The starting design is a 65-residue minibinder that lays its second and third helices, and the loop between them, against a mostly helical face of a MafI family immunity protein from Pseudomonas.

Target: MSRDDVFVEKSLTALLEELESQPEMAIFFASDILGYEDTLSNIREWLEDDGEYGLAYEVMVSLLERFDFKISGKSAVRLLEVGLYFGYKTDLESDRDLDWRT

Starting binder: PKELLRRYERRVRNAKSVEEKVEVLEELAAEMRRKVEKGELPKFGSDENVKIFVRMLREFHRASQ

Backbone model:
């Protein structure tokens, strides 16, 4: 696992922990196919087990777009830095092309 | 704070290349990091600020494909 993967995984895990700390948001998932807990559990599996950092990032951005989660200033910075990392990927992906099939 | 984010969103949207969008977003990240280190951004807070961030990220990723 590269240094960039460690940075991305840690940053997204920290953001995920903030979303997990807001179980009151579960009531807003009523119209979704997956509930709050299942959605976050899938994200955690992608981060910890599957190395699907791009998928985890995209779904978490979608959750922030669709739901009114609160996040800390630190997590806002983390989100921005991870987004920049994925934008830099086309310049730095000599070692990592298999992780970005979506 | 929301005026800052809206100004950056306008700059991201108006930037003509992916490289220019990256420069704008790196500038925003540096400014926000300085505020967090000074304790001036302990809570990012409002729904609008998060939505502005998401819109900027979407614009950047759309341009970079």
């Amino acid at each position: 696992m590269s240094r960039d993967d460690v940075f991305v995984e840690k940053s997204l895990t920290a953001l995920l922990e903030e979303l997990e700390s807001q179980p009151e948001m579960a009531i807003f998932f009523a119209s979704d196919i997956l509930g709050y807990e299942d959605t976050l559990s899938n994200i955690r599996e992608w981060l910890e087990d599957d190395g699907e950092y791009g998928l985890a990032y995209e779904v978490m951005v979608s959750l922030l777009e669709r739901f009114d989660f609160k996040i800390s200033g630190k997590s806002a910075v983390r989100l921005l830095e991870v987004g920049l990392y994925f934008g830099y990927k086309t310049d730095l992906e000599s070692d990592r092309d298999l992780d970005w099939r979506t | 704070p929301k005026e800052l984010l809206r100004r950056y969103e306008r700059r991201v949207r108006n930037a003509k290349s992916v490289e220019e969008k990256v420069e704008v977003l790196e500038e925003l990240a540096a400014e926000m990091r300085r505020k967090v280190e000074k304790g001036e951004l302990p809570k990012f807070g409002s729904d609008e600020n998060v939505k502005i961030f998401v819109r900027m990220l979407r614009e950047f990723h759309r341009a970079s494909q």

The binder's second helix covers target Leu80 and Leu84, its loop meets target Ile71, and its third helix runs past target Leu64 and Glu65. All structures and outcomes here are computed predictions, and real binding may differ.

Q: If we introduce Val22→Arg in the binder's second helix, should we expect an improvement?

A: Yes, improvement is expected. Valine rests against target Tyr88. Arginine keeps that contact and adds a salt bridge to target Asp91, which may contribute to the gain. This design becomes the current lead.

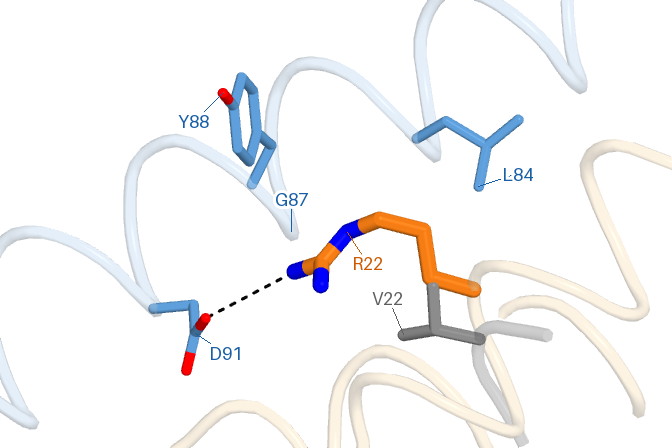
Val22→Arg, with the old side chain gray, the new one orange, and target residues including Tyr88 and Asp91 blue. In every panel, a dashed line is a polar contact in that particular model; the text counts only contacts that most of the models share.

Q: Would a design with Arg22→Phe and Met32→Val outcompete the current lead?

A: No, it is predicted to lose. Phenylalanine touches target Leu84 and Tyr88 but gives up the salt bridge. Farther along the helix, the shorter Val32 keeps target Val77 and loses Ala76. Either change could be responsible.

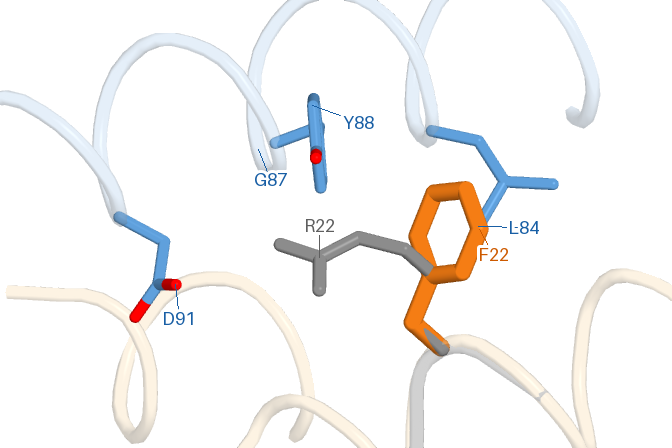
Arg22→Phe near target Leu84, Tyr88 and Asp91.

Q: Consider Val54→Trp and His61→Trp in the third helix. Do they raise, lower or preserve binding?

A: They preserve predicted binding. Trp54 leaves target Val61 and reaches Ile71, Ala76 and Leu79, while Trp61 trades a hydrogen bond to target Tyr57 for one to target Glu58. The bigger rings reach farther without evident benefit, so the lead stands.

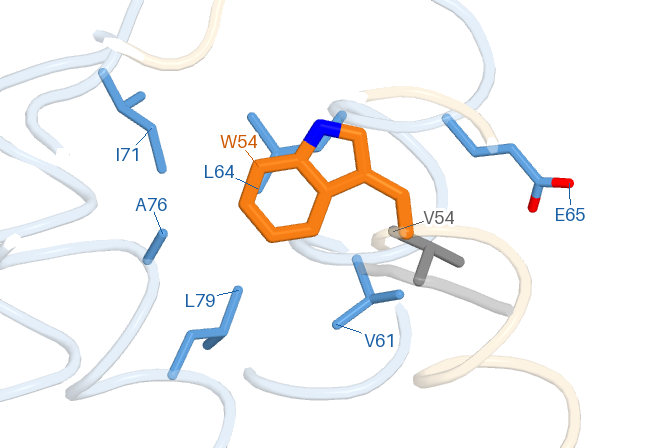
Val54→Trp among target Val61, Leu64, Ile71 and Leu79.

Q: Would Asp47→Pro and Phe53→Ile make the design bind any differently?

A: Yes, more strongly, by prediction. Early in the third helix, Asp47 sits near another negative charge, target Asp68. Proline removes that pairing and nestles against target Asp68 and Lys70. Ile53 only grazes target Ala76 and Leu79, which phenylalanine contacts along with Leu80. Relief of repulsion is a plausible explanation, but neither change is tested alone. Both carry forward.

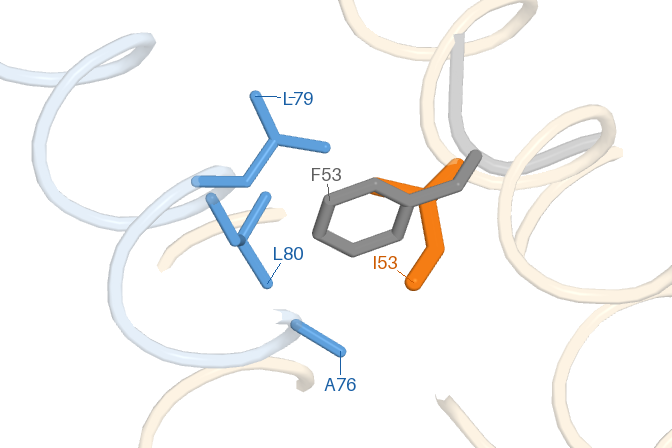
Phe53→Ile beside target Ala76, Leu79 and Leu80.

Q: What is the verdict on Pro42→Asp with Phe60→Ala: a help, a hindrance or neither?

A: A predicted hindrance. Loop position 42 makes only glancing contact either way. In the third helix, Phe60 lies over target Leu84 and Gly87, whereas alanine finds no lasting contact. Losing the ring seems the likelier cause, though the aspartate may contribute.

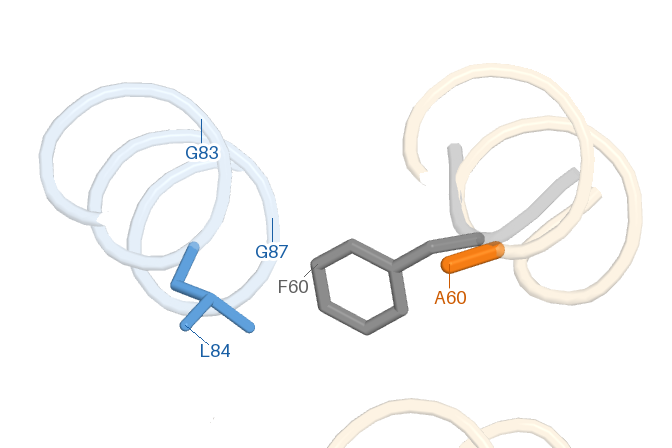
Phe60→Ala opposite target Gly83, Leu84 and Gly87.

Q: If we introduce Arg58→His, should we expect the binder to improve?

A: No, expect no meaningful change. This third-helix position swaps a salt bridge with target Glu65 for a hydrogen bond to the same residue, suggesting that a polar partner is enough.

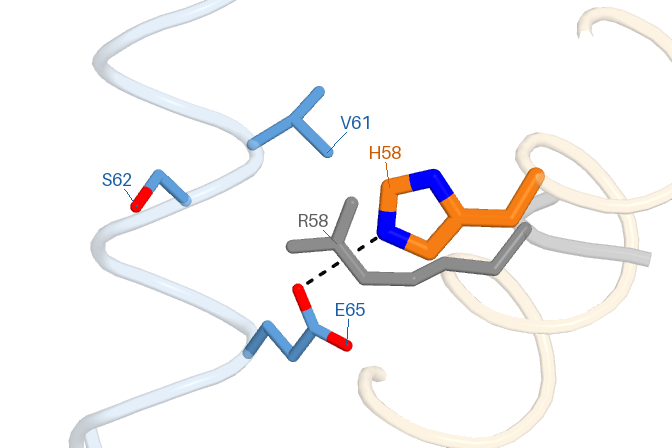
Arg58→His near target Val61, Ser62 and Glu65.

Q: Would the Leu25→Met design outcompete the current lead?

A: Plausibly not; the predictions look evenly matched. From the second helix, leucine touches target Leu80 and Leu84. Methionine keeps only Leu84, but its similarly oily side chain seems an adequate substitute.

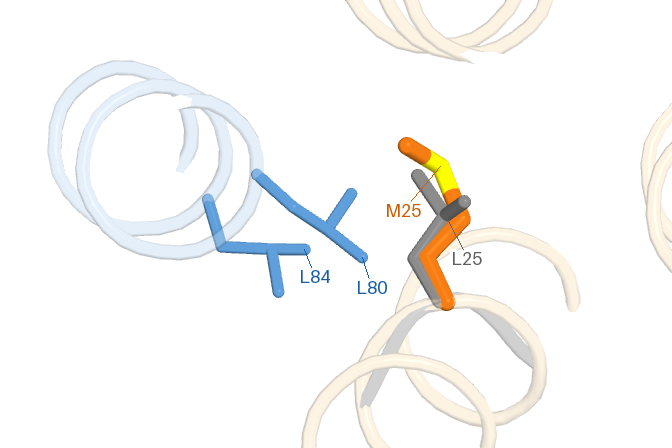
Leu25→Met beside target Leu80 and Leu84.

Q: Consider Arg33→Asn in the second helix. Does it raise, lower or preserve binding?

A: It preserves modelled binding. The salt bridge to target Glu81 disappears, and the short, neutral asparagine merely brushes target Val77. That bridge apparently contributes little.

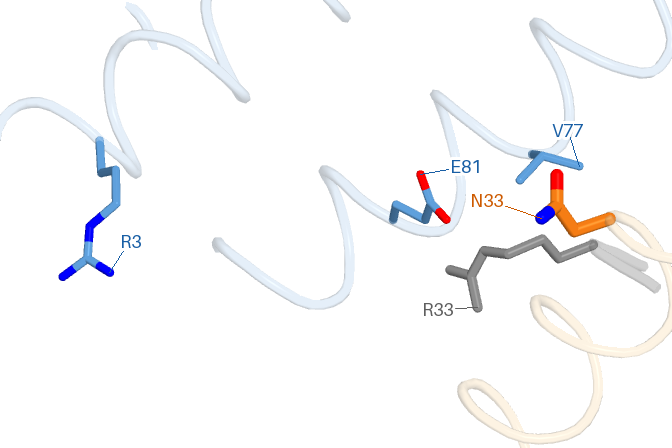
Arg33→Asn near target Val77 and Glu81.

Q: Would Glu26→Ile and Arg58→Lys leave the design binding any differently?

A: No, essentially no difference is predicted. In the second helix, Ile26 stays against target Leu84 but loses glutamate's hydrogen bond to target Tyr88. Lys58, still positive, keeps the salt bridge to target Glu65.

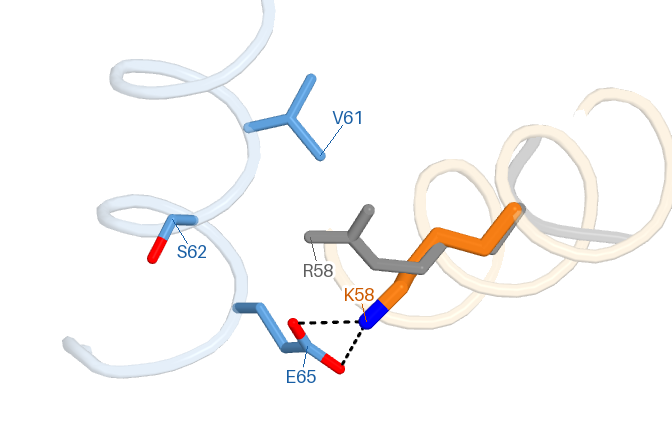
Arg58→Lys near target Val61, Ser62 and Glu65.

Q: Are Arg22→Ile and Val54→Ile together a help, a hindrance or neither?

A: Neither, really, as modelled. Ile22 retains target Tyr88 without the bridge to Asp91, while Ile54 adds target Leu64 to valine's contacts with Val61 and Glu65. Either isoleucine serves as well as arginine at position 22, or the changes offset each other.

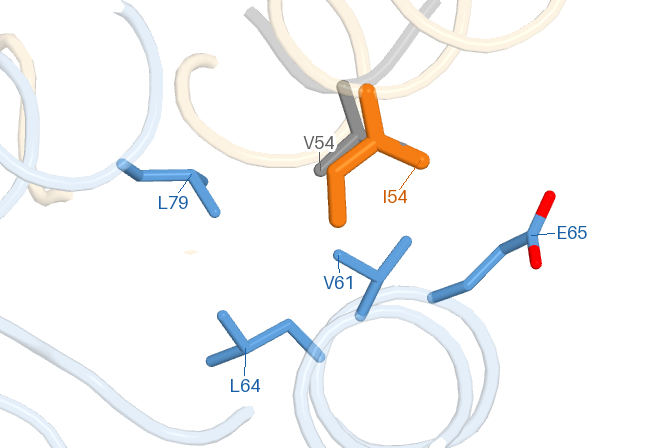
Val54→Ile among target Val61, Leu64 and Glu65.

Q: If we introduce Glu26→Arg, should we expect an improvement?

A: No, expect much the same binding. The hydrogen bond to target Tyr88 goes, while contact with target Leu84 stays. Charge seems to matter little here, perhaps because the side chain's carbon stem is what meets the leucine.

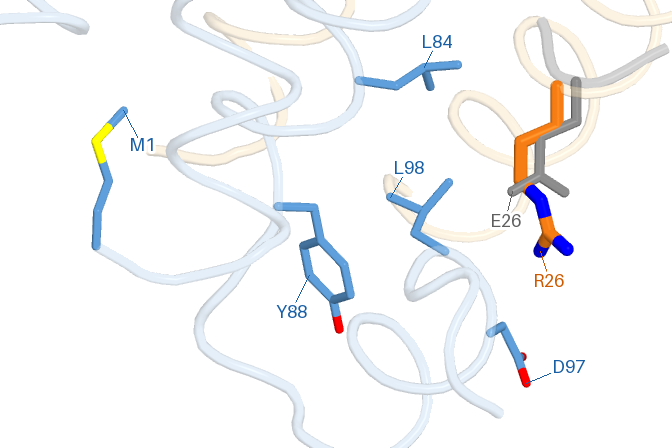
Glu26→Arg near target Leu84, Tyr88 and Asp97.

Q: Would a design with Gly45→Leu in the loop outcompete the current lead?

A: Yes, it is predicted to win. Both residues make a backbone-to-backbone hydrogen bond with target Ile71, but leucine also covers target Gly73, whose lack of a side chain leaves room. Binder Phe44 gains contact with target Lys70 and Ile71, although binder Leu25 and Met32 lose some packing. A better-seated loop may explain the gain, and Leu45 joins the lead.

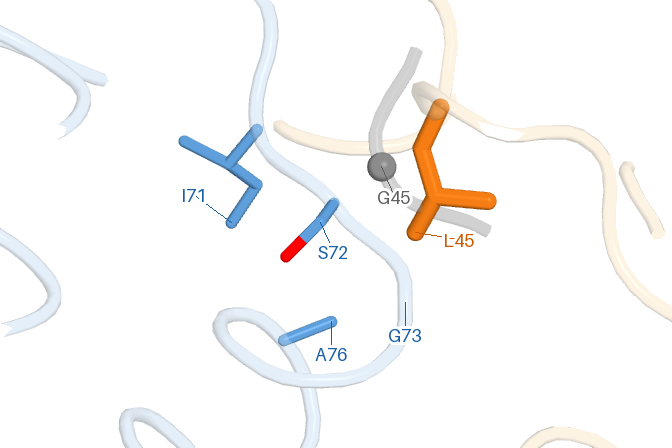
Gly45→Leu beside target Ile71, Ser72, Gly73 and Ala76.

Q: Consider Leu45→Trp with His61→Met. Do they raise, lower or preserve binding?

A: They lower predicted binding sharply. Trp45 keeps leucine's contacts and adds target Ala76, but neighboring binder Phe44 loses target Ile71. Met61 gives up histidine's hydrogen bond to target Tyr57 and its contact with Gly83, and only skims the tyrosine. A crowded loop, the missing histidine, or both could be to blame.

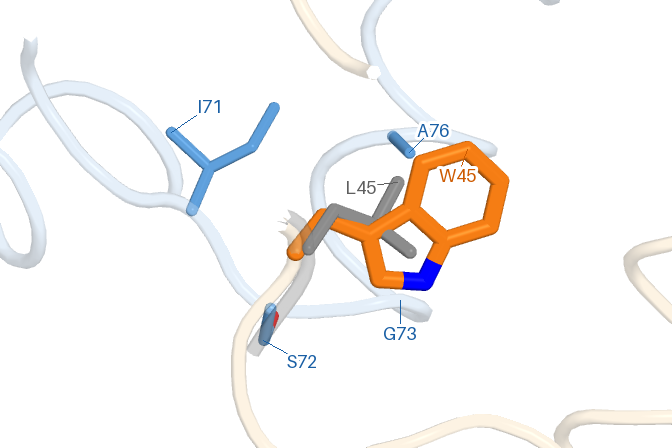
Leu45→Trp beside target Ile71, Gly73 and Ala76.

Q: With Leu45 in place, would Arg22→Ile and Val54→Ile make the design bind any differently?

A: No, the prediction is again essentially level. The bridge to target Asp91 is lost and contact with target Leu64 is gained, just as before. The lead keeps Arg22 and Val54.

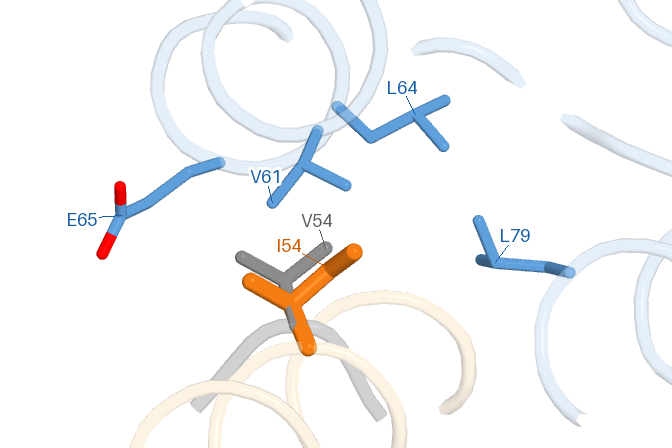
Val54→Ile near target Val61, Leu64, Glu65 and Leu79.

Q: What is the verdict on Leu57→Ile in the third helix: a help, a hindrance or neither?

A: Neither, by prediction. Both isomers touch target Leu79, with isoleucine exchanging target Gly83 for Leu80. This nonpolar patch appears to accept either shape.

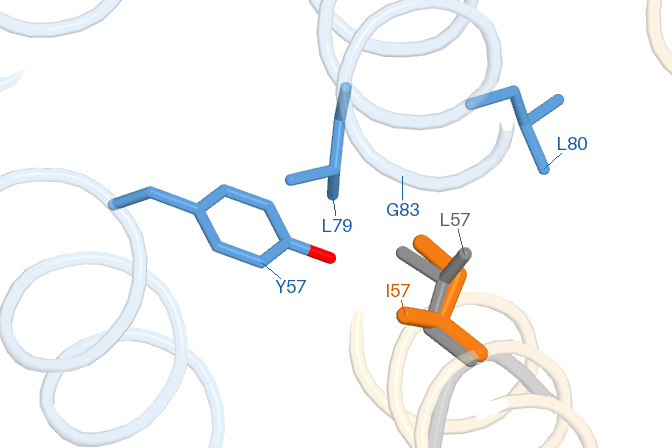
Leu57→Ile among target Leu79, Leu80 and Gly83.

Q: If we introduce Lys43→Asn, should we expect the binder to improve?

A: No, expect no real change. Either loop residue makes only faint contact with target Ser72 and Gly73, so there is probably little to gain or lose.

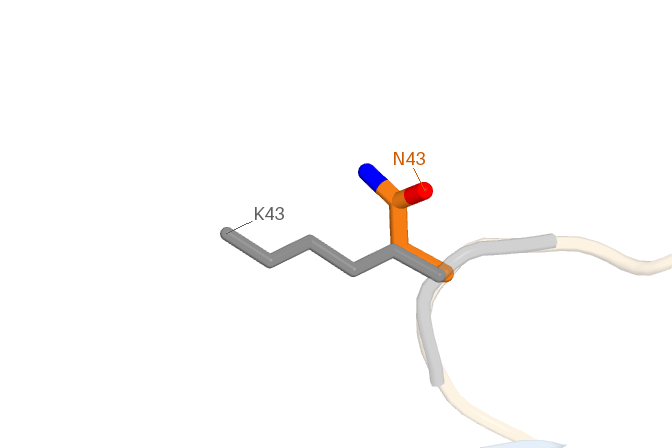
Lys43→Asn, with no target residue close enough to be drawn.

Q: Would Leu25→Met, now alongside Leu45, outcompete the current lead?

A: Plausibly not; they are modelled as evenly matched. In this setting both side chains touch just target Leu84, so one hydrophobic contact replaces another.

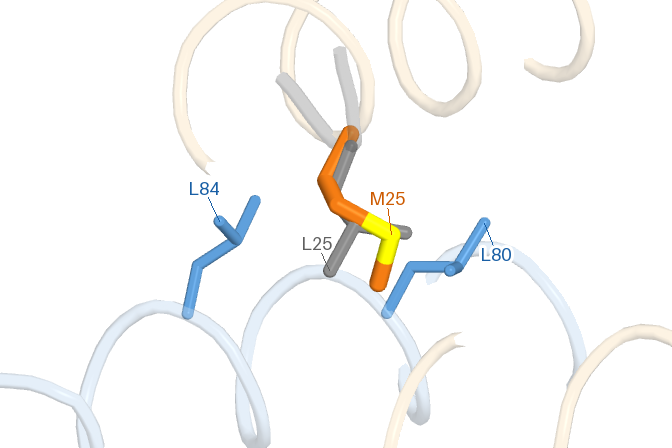
Leu25→Met near target Leu80 and Leu84.

Q: Consider Glu26→Arg with Val50→Thr. Do they raise, lower or preserve binding?

A: They are expected to preserve it. Arg26 has looser contact with target Leu84 than glutamate does. In the third helix, threonine keeps valine's contacts with target Leu64 and Ile71, probably because it has nearly the same shape despite its hydroxyl.

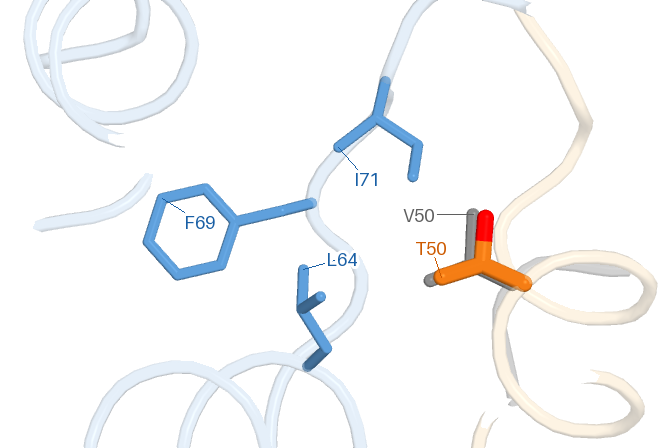
Val50→Thr beside target Leu64, Phe69 and Ile71.

The best design overall carries Val22→Arg, Gly45→Leu, Asp47→Pro and Phe53→Ile. It is predicted to be far better than the start, and its interface is modelled with confidence.

Final binder: PKELLRRYERRVRNAKSVEEKREVLEELAAEMRRKVEKGELPKFLSPENVKIIVRMLREFHRASQ

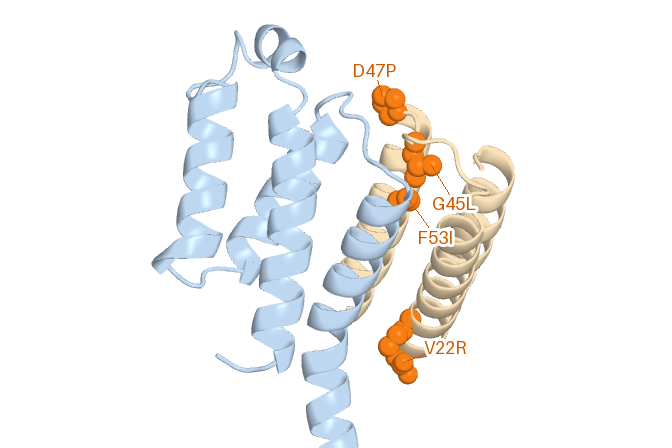
The final complex, with the target pale blue, the binder pale orange, and side chains that differ from the start as orange spheres.

For this target, the predictions favor nonpolar cover along its helix from Leu79 to Gly87, supplied by binder Leu25, Leu28, Ala29, Ile53, Leu57 and Phe60. They favor leucine over glycine at binder position 45, where the loop bonds to the backbone of target Ile71. They also favor arginine over valine at 22, facing target Tyr88 and Asp91, although Ile22 paired with Ile54 does as well. Near target Asp68, the preferred combination is an uncharged Pro47 with Ile53. At binder position 61, a ring able to hydrogen bond looks the safest partner for the patch around target Tyr57.

Similar side chains appear interchangeable at binder positions 25, 50 and 57, while 26, 33, 43 and 58 tolerate changes in charge. The combinations to avoid are Phe22 with Val32, Asp42 with Ala60, and especially Trp45 with Met61, though in each case the predicted loss belongs to the pair and cannot be assigned to one residue.